# Side-chain swaps in a nanobody against phosphoglycerate mutase

The target was phosphoglycerate mutase from Alteromonadaceae.

Target sequence: MSIYLIRHGQTNGNRDRILQTPDTPLSNLGHQQAKQLAQAFQDISVENIICSDYIRTQQTAAPLHAIQQSSFSLQPLLRERSFGDLRGKAYADIDADIFDESYAPPNGETQHQFIERVNLVWKFVLETYKNMQGSLVVMTHGLVLRELIKQHLIVDDAMSPLSDFQNTCITQVNGTDKKTILRFCDARHLNKESTAGGAV

Starting nanobody, numbered sequentially along the chain: QLQLVESGGGLVQAGGSLRLSCTASGSAIFMGWFRQGPGKEREFVASILVAGGDTYYADSVKGRFTISRDNAKNTLYLQMNSLKSEDTAVYYCAALEGVRRRTEYDHWGKGTRVTVSS

The two are predicted to dock like this:
Amino acid sequence: MSIYLIRHGQTNGNRDRILQTPDTPLSNLGHQQAKQLAQAFQDISVENIICSDYIRTQQTAAPLHAIQQSSFSLQPLLRERSFGDLRGKAYADIDADIFDESYAPPNGETQHQFIERVNLVWKFVLETYKNMQGSLVVMTHGLVLRELIKQHLIVDDAMSPLSDFQNTCITQVNGTDKKTILRFCDARHLNKESTAGGAV
Amino acid sequence: QLQLVESGGGLVQAGGSLRLSCTASGSAIFMGWFRQGPGKEREFVASILVAGGDTYYADSVKGRFTISRDNAKNTLYLQMNSLKSEDTAVYYCAALEGVRRRTEYDHWGKGTRVTVSS
Repeated sequence: MSIYLIRHGQTNGNRDRILQTPDTPLSNLGHQQAKQLAQAFQDISVENIICSDYIRTQQTAAPLHAIQQSSFSLQPLLRERSFGDLRGKAYADIDADIFDESYAPPNGETQHQFIERVNLVWKFVLETYKNMQGSLVVMTHGLVLRELIKQHLIVDDAMSPLSDFQNTCITQVNGTDKKTILRFCDARHLNKESTAGGAV
Repeated sequence: QLQLVESGGGLVQAGGSLRLSCTASGSAIFMGWFRQGPGKEREFVASILVAGGDTYYADSVKGRFTISRDNAKNTLYLQMNSLKSEDTAVYYCAALEGVRRRTEYDHWGKGTRVTVSS
């Protein structure tokens, strides 16, 4: 039994390099990626899905839920780092290095606030998993995954640096120790046409 | 508490059509239709993700059934075409509200009977 950490499928914001809003839906490619993700779990029983409440994460998890008929709940603590007033703007129109650790987006989250939220949600995930007998899927966003892995999982020196995660990539965490990564950012379920997804 | 009320069941000849309705008193993450045939376990028929309108179907009904939702009336529909005798069942409207840590479809209507005669 494992915990599976998954990034949502491609959106038009990813493709067009626009900071996403809570309402940004999956692109057509993102929907194809979500179907391929569900197929990757054909031989893996999923008991529960905890999903960020943004539309794009729900849309990504929905094909998997429909096939598995798993439990499903929304968890706002899984939301992407909030960039506040910058949401909806093209990266090219922003006069700041928004990924600088000291940057405080207006009406958004500082790095410290974001890390605290990620730590809270990991505790919630572990408490949920403790009461389960099967595998858990956690459907979330790229920066959340990066921080979760950095703060709470064992990263082998042979693994790539914690950089961009492909849309729908799967990180499998050992369900016994809840620290060891068994699969790291695996996107082998995608084919050549669907791996053309955009960057964060 | 979310309440679900189905209607539209009845007797229909094989190859015919029927439209089921379900009025909901609130919102959910997913809404769907399930059915239970004589002597069988309840099975999934179709669902809709409320937040995006995406739809999902059991293989046995793909291409014949269409799920839809009228947001203004908070009403879920199931259009059933090309009906077969094996579609005979009690059809249940269901909702997954998702307000707890682990949530399954936990709101159910009383069901509406569909009988397909050959």

All structures and binding outcomes here were computed from models of the complex, not measured.

## 1. L49Y and Y56F

In the starting binder, Leu49 rested against target Gln58 and Gln59, while Tyr56 covered Ala62, Pro63 and Ala66 in the same helical stretch. Carrying L49Y and Y56F, the binder was predicted to bind far worse than the start. No reliable pose emerged, so contacts could not show which swap was responsible. The start remained the current lead.

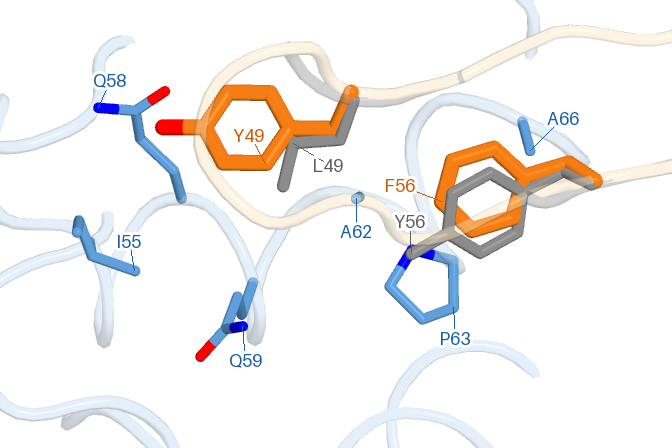
L49Y and Y56F laid onto the starting pose near target Gln58, Gln59, Ala62 and Ala66, with old side chains gray, new ones orange and target residues blue. Here and below, any dashes link polar atoms that lie close in one sampled model; the description keeps to bonds found in a majority of the models.

## 2. T103A

Binder Thr103 shared a backbone-to-backbone hydrogen bond with Phe72, on a target strand. With T103A, the nanobody was probably a stronger binder than the current lead, according to the prediction.

Ala103 made a backbone hydrogen bond to target Ser71 instead, and binder Arg102 gained one too. Some contacts were lost, including the salt bridge from binder Arg101 to target Glu127. Removing threonine's branch may have let the loop settle differently along the strand. The swap was kept.

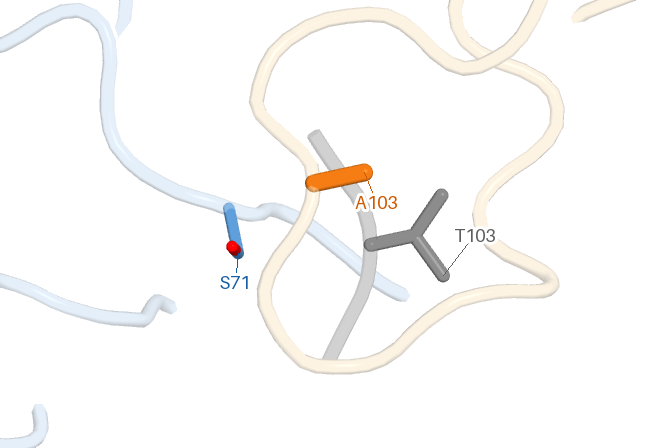
T103A beside target Ser71, with the old binder laid onto the new pose.

## 3. Y56F

Binder Tyr56 lay on target Ala62, Pro63 and Ala66, and Y56F removed only its hydroxyl. When we introduced this swap, what we saw was tighter predicted binding.

Phe56 covered the same residues. Binder Asp54 gained a hydrogen bond to target His31, while binder Ala103 lost its bond to Ser71. A nonpolar patch of alanine and proline plausibly suited a ring with no polar group to accommodate. This variant became the current lead.

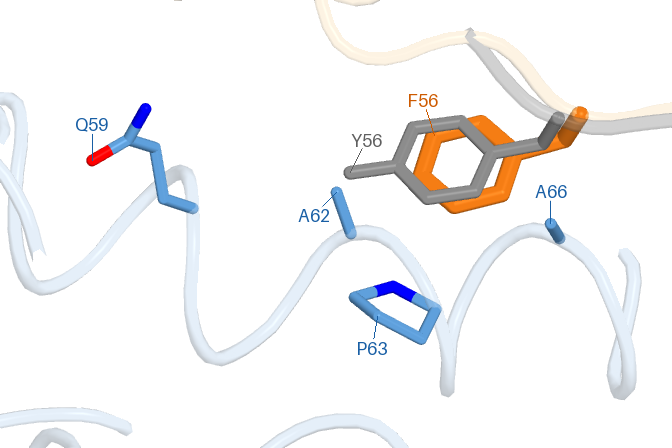
Y56F with target Gln59, Ala62, Pro63 and Ala66.

## 4. F56Y and R102V

Binder Phe56 occupied that nonpolar patch, and Arg102 only grazed target Ser71. The thing to know about F56Y with R102V is that the pair weakened the modelled interaction.

The pose shifted, and Val102 met target Asn48, Ser71 and Ser73. Tyr56 kept the patch, but the bond from binder Asp54 to target His31 disappeared. That fitted the earlier preference for phenylalanine, although valine's share could not be separated. Neither swap was kept.

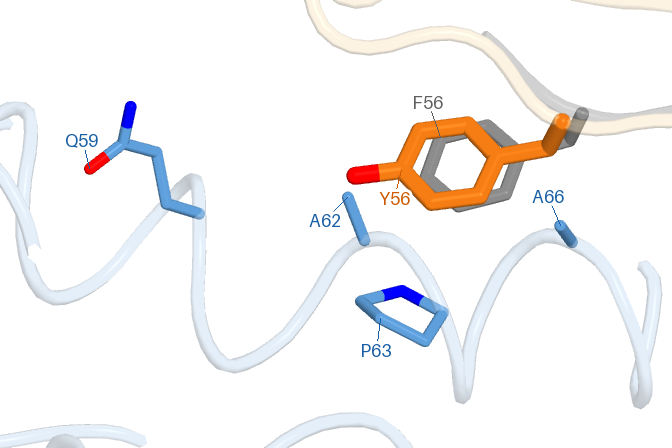
F56Y with target Gln59, Ala62, Pro63 and Ala66.

## 5. G52P

Binder Gly52 scarcely reached target Gln59. Carrying G52P, the binder was expected to bind much worse than the current lead. It could not be placed with confidence and was dropped. Glycine permits backbone angles that proline forbids, so the swap may have distorted the loop bearing binder Asp54.

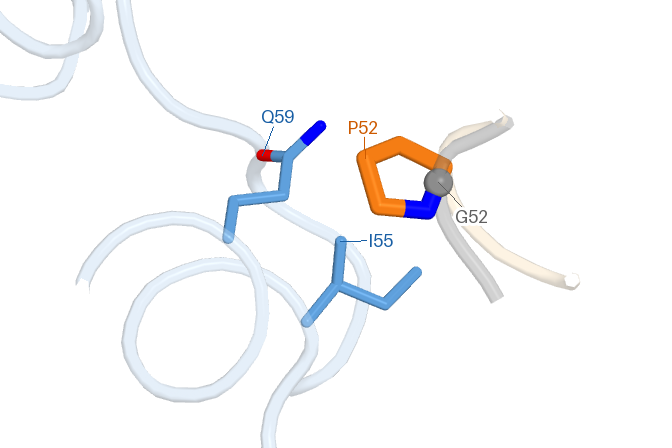
G52P laid onto the earlier pose, near target Ile55 and Gln59.

## 6. F56V

The ring of binder Phe56 spanned target Ala62, Pro63 and Ala66. With F56V, the model indicated a probably much weaker binder than the current lead.

Val56 reached only Ala66, and gains elsewhere, such as binder Phe34 against target Gln69, did not compensate. Valine is nonpolar but was apparently too short to cover the patch. Phe56 stayed.

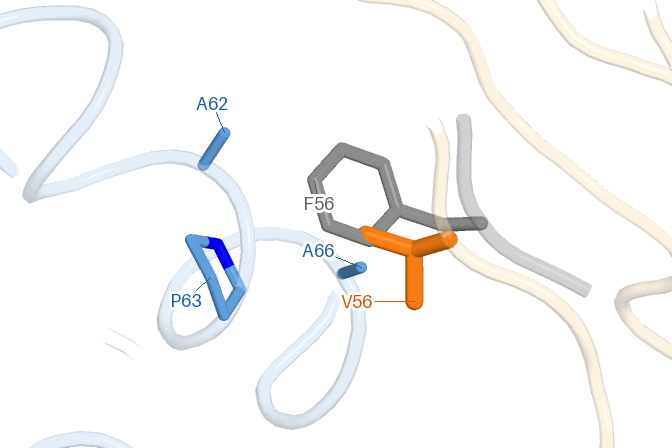
F56V with target Ala62, Pro63 and Ala66.

## 7. L96N and A103T

Binder Leu96 leaned on target Phe72, while Ala103 brushed target Ser71. Introducing L96N and A103T gave far looser predicted binding.

Asn96 made only glancing contact with target His65 and Phe72, as did Thr103 with Ser71. Losing hydrophobic contact with Phe72 was a likely cost, but threonine had already been less favored at 103, so either swap could have contributed. Both were discarded.

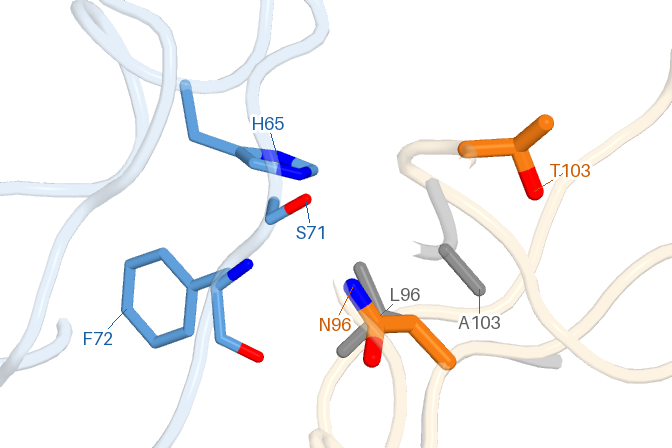
L96N and A103T with target His65, Ser71 and Phe72.

## 8. L49Q

Binder Leu49 lay along target Gln58 and Gln59. The main point about L49Q is that it greatly weakened the computed interaction.

The binder adopted a different pose, with Gln49 hydrogen-bonded to target Glu109. Leucine may have fitted the carbon portions of the target glutamines in a way a polar replacement could not, and it was retained. A new hydrogen bond says little when the whole binder has moved.

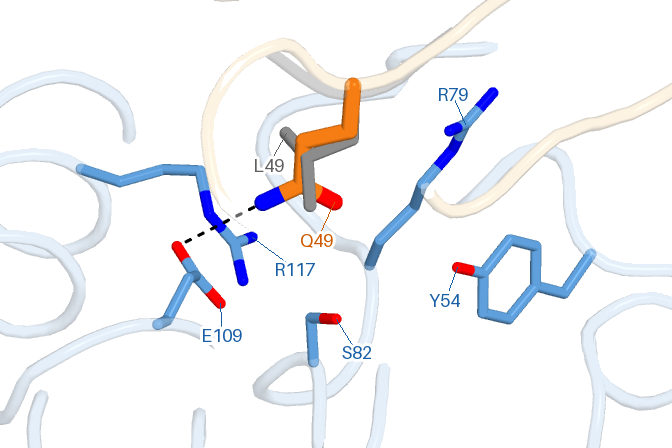
L49Q near target Tyr54, Arg79 and Glu109, with the old binder laid onto the new pose.

## 9. F56M and G98I

Binder Phe56 covered the alanine and proline patch, and Gly98 skimmed target Phe72 and Ser73. Carrying F56M and G98I, the binder was predicted to bind far worse than the current lead.

The pose again differed: Met56 met target Pro22, Asp53, Tyr54 and Arg79, while Ile98 found no lasting partner. Loss of the ring, added bulk at 98, or both might have disfavored the original arrangement. Neither swap went forward.

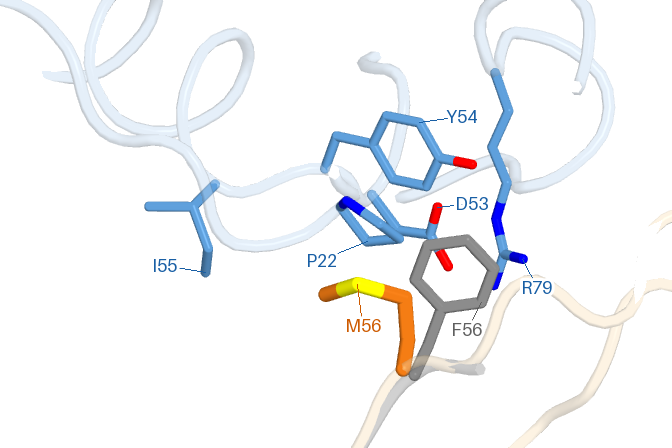
F56M near target Pro22, Asp53, Tyr54 and Arg79, with the old binder laid onto the new pose.

## 10. A103R and E104S

Binder Ala103 and Glu104 made only marginal contact with target Ser71 and Gln69, respectively. With A103R and E104S, the modelled nanobody was probably a stronger binder than the current lead.

Ser104 hydrogen-bonded to target His65 and the backbone of Ser70, whereas Arg103 merely grazed Ser71. Serine's short reach may have placed its hydroxyl well, but the pair also made the loop more positive, and neither swap was tested alone. Both entered the current lead.

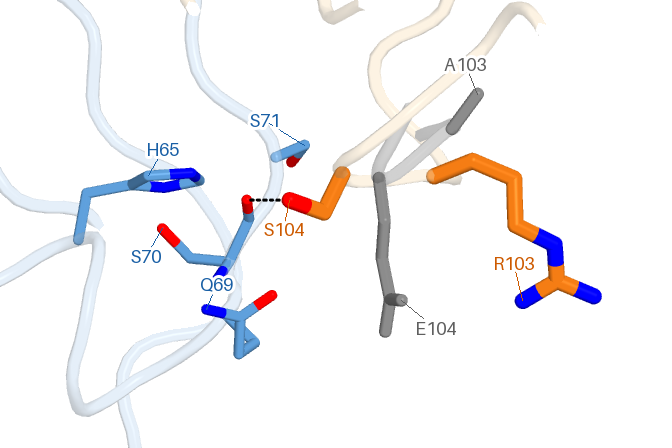
A103R and E104S with target His65, Gln69, Ser70 and Ser71.

## 11. L49Y

Binder Leu49 now nestled against target Ala62 as well as Gln58 and Gln59. When we introduced L49Y alone, we saw much looser predicted binding.

There was no trustworthy pose to inspect, though tyrosine was plausibly too bulky against the helix. Since Y56F alone had helped, this also pointed to L49Y as the likely problem in the first variant. Leu49 stayed.

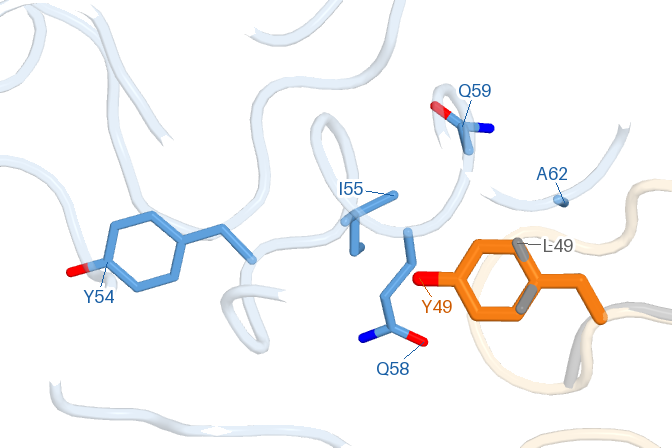
L49Y laid onto the earlier pose, near target Gln58, Gln59 and Ala62.

## 12. R103L

Binder Arg103 had only a light contact with target Ser71. What mattered about R103L was that it sharply weakened the predicted interaction.

Leu103 touched Ser71 just as lightly, but the pose shifted and binder Asp54 lost its hydrogen bonds to target His31 and Gln59. The local contacts did not explain this; position 103 may have influenced how the loop seated the binder. Arg103 was retained.

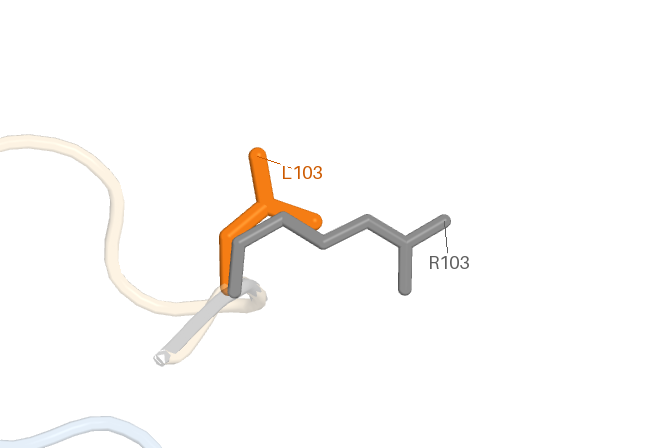
R103L, with no target residue close enough to be drawn.

## 13. A51T and F56H

Binder Ala51 sat at the fringe of target Ile55 and Gln58, and Phe56 lay on the nonpolar patch. Carrying A51T and F56H, the binder was computed to bind far worse than the current lead.

No dependable pose was found. Histidine's polar ring may have suited the patch poorly, but an effect of threonine could not be excluded. The current lead was unchanged.

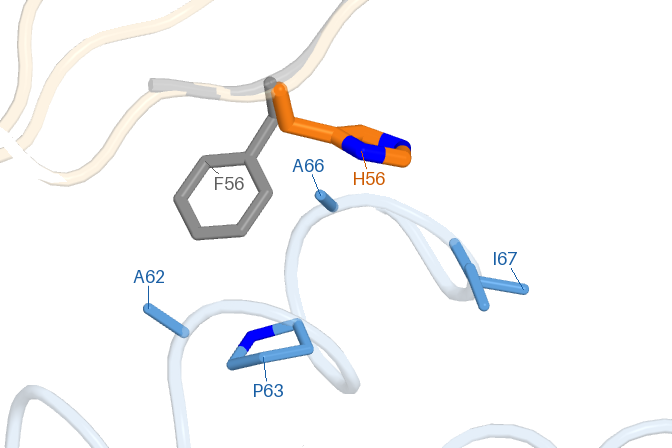
F56H laid onto the earlier pose, near target Ala62, Pro63, Ala66 and Ile67.

## 14. L96F

Binder Leu96 pressed against target Phe72. With L96F, the prediction was that the nanobody was probably a weaker binder than the current lead.

Phe96 reached both His65 and Phe72 of the target, and binder Arg103 gained contacts with Gln69 and Ser70. However, binder Ser104 lost its hydrogen bond to the Ser70 backbone. The larger ring may have disturbed that neighboring arrangement, and the swap was dropped.

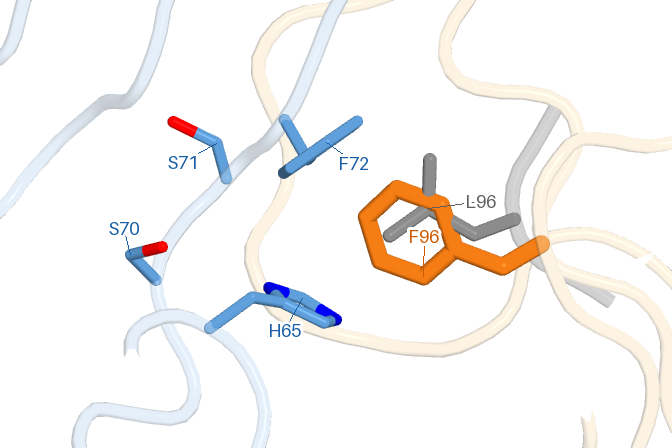
L96F with target His65, Ser70, Ser71 and Phe72.

## 15. G98L

Binder Gly98 lay just within reach of target Phe72 and Ser73. Introducing G98L gave far looser binding in the model.

Leu98 only brushed target Leu74, and binder Asp54 lost its packing against target Gln59. The loop may have needed glycine's small size or flexibility, a reading consistent with the variant containing G98I. Gly98 stayed.

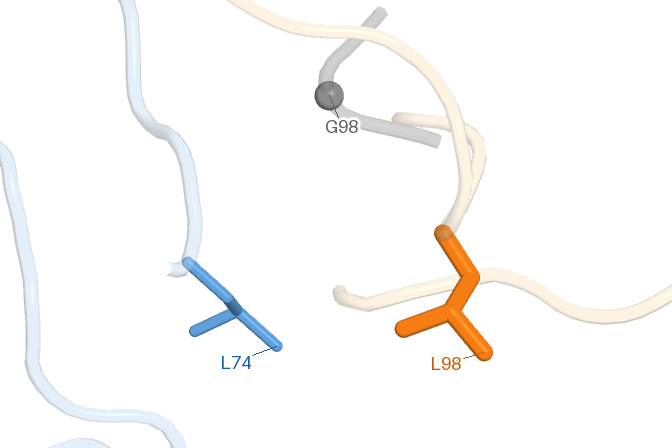
G98L near target Leu74, with the old binder laid onto the new pose.

## 16. D54A

Binder Asp54 hydrogen-bonded to target His31 and Gln59 and also rested against the latter. The thing to know about D54A is that it greatly weakened the predicted interaction.

Ala54 held no stable target contact, suggesting that the carboxylate had served as a polar anchor. The swap was not kept.

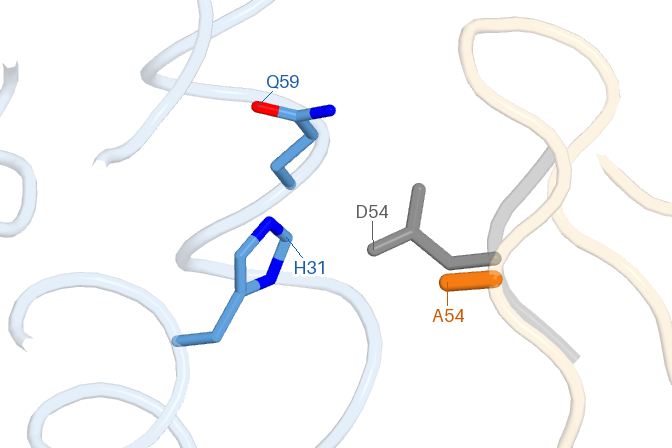
D54A with target His31 and Gln59.

## The final design and what this target wants

Variant 10 was the best overall and was predicted to bind far better than the start, with a confidently modelled interface. It carried Y56F, T103R (by way of alanine) and E104S.

Final sequence: QLQLVESGGGLVQAGGSLRLSCTASGSAIFMGWFRQGPGKEREFVASILVAGGDTFYADSVKGRFTISRDNAKNTLYLQMNSLKSEDTAVYYCAALEGVRRRRSYDHWGKGTRVTVSS

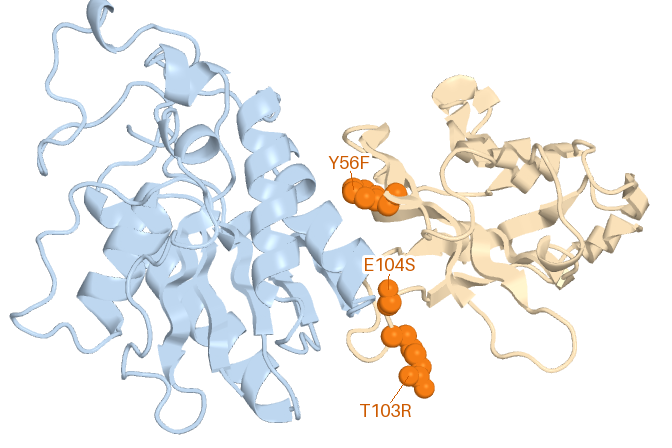
The whole final complex, with the target pale blue, the binder pale orange and side chains that differ from the start as orange spheres.

Along the target's helices, the predictions favored leucine at binder position 49 against Gln58, Gln59 and Ala62, aspartate at 54 bonding to His31 and Gln59, and a nonpolar aromatic ring at 56 over Ala62, Pro63 and Ala66. Around target Phe72, they favored leucine at binder position 96 and glycine at 98. Binder Ile29 and Phe30 also packed there but were never varied. Binder Arg103 and Ser104 were favored as a pair, with the small hydroxyl side chain bonding to target His65 and Ser70.

In the binder, the predictions argued against tyrosine or glutamine at 49, proline at 52, removing the carboxylate at 54, shrinking 56 to valine, enlarging 96 to phenylalanine, and leucine at 98 or 103. They also favored caution with loop residues that hardly met the target, since some of those proved as sensitive as the main contacts.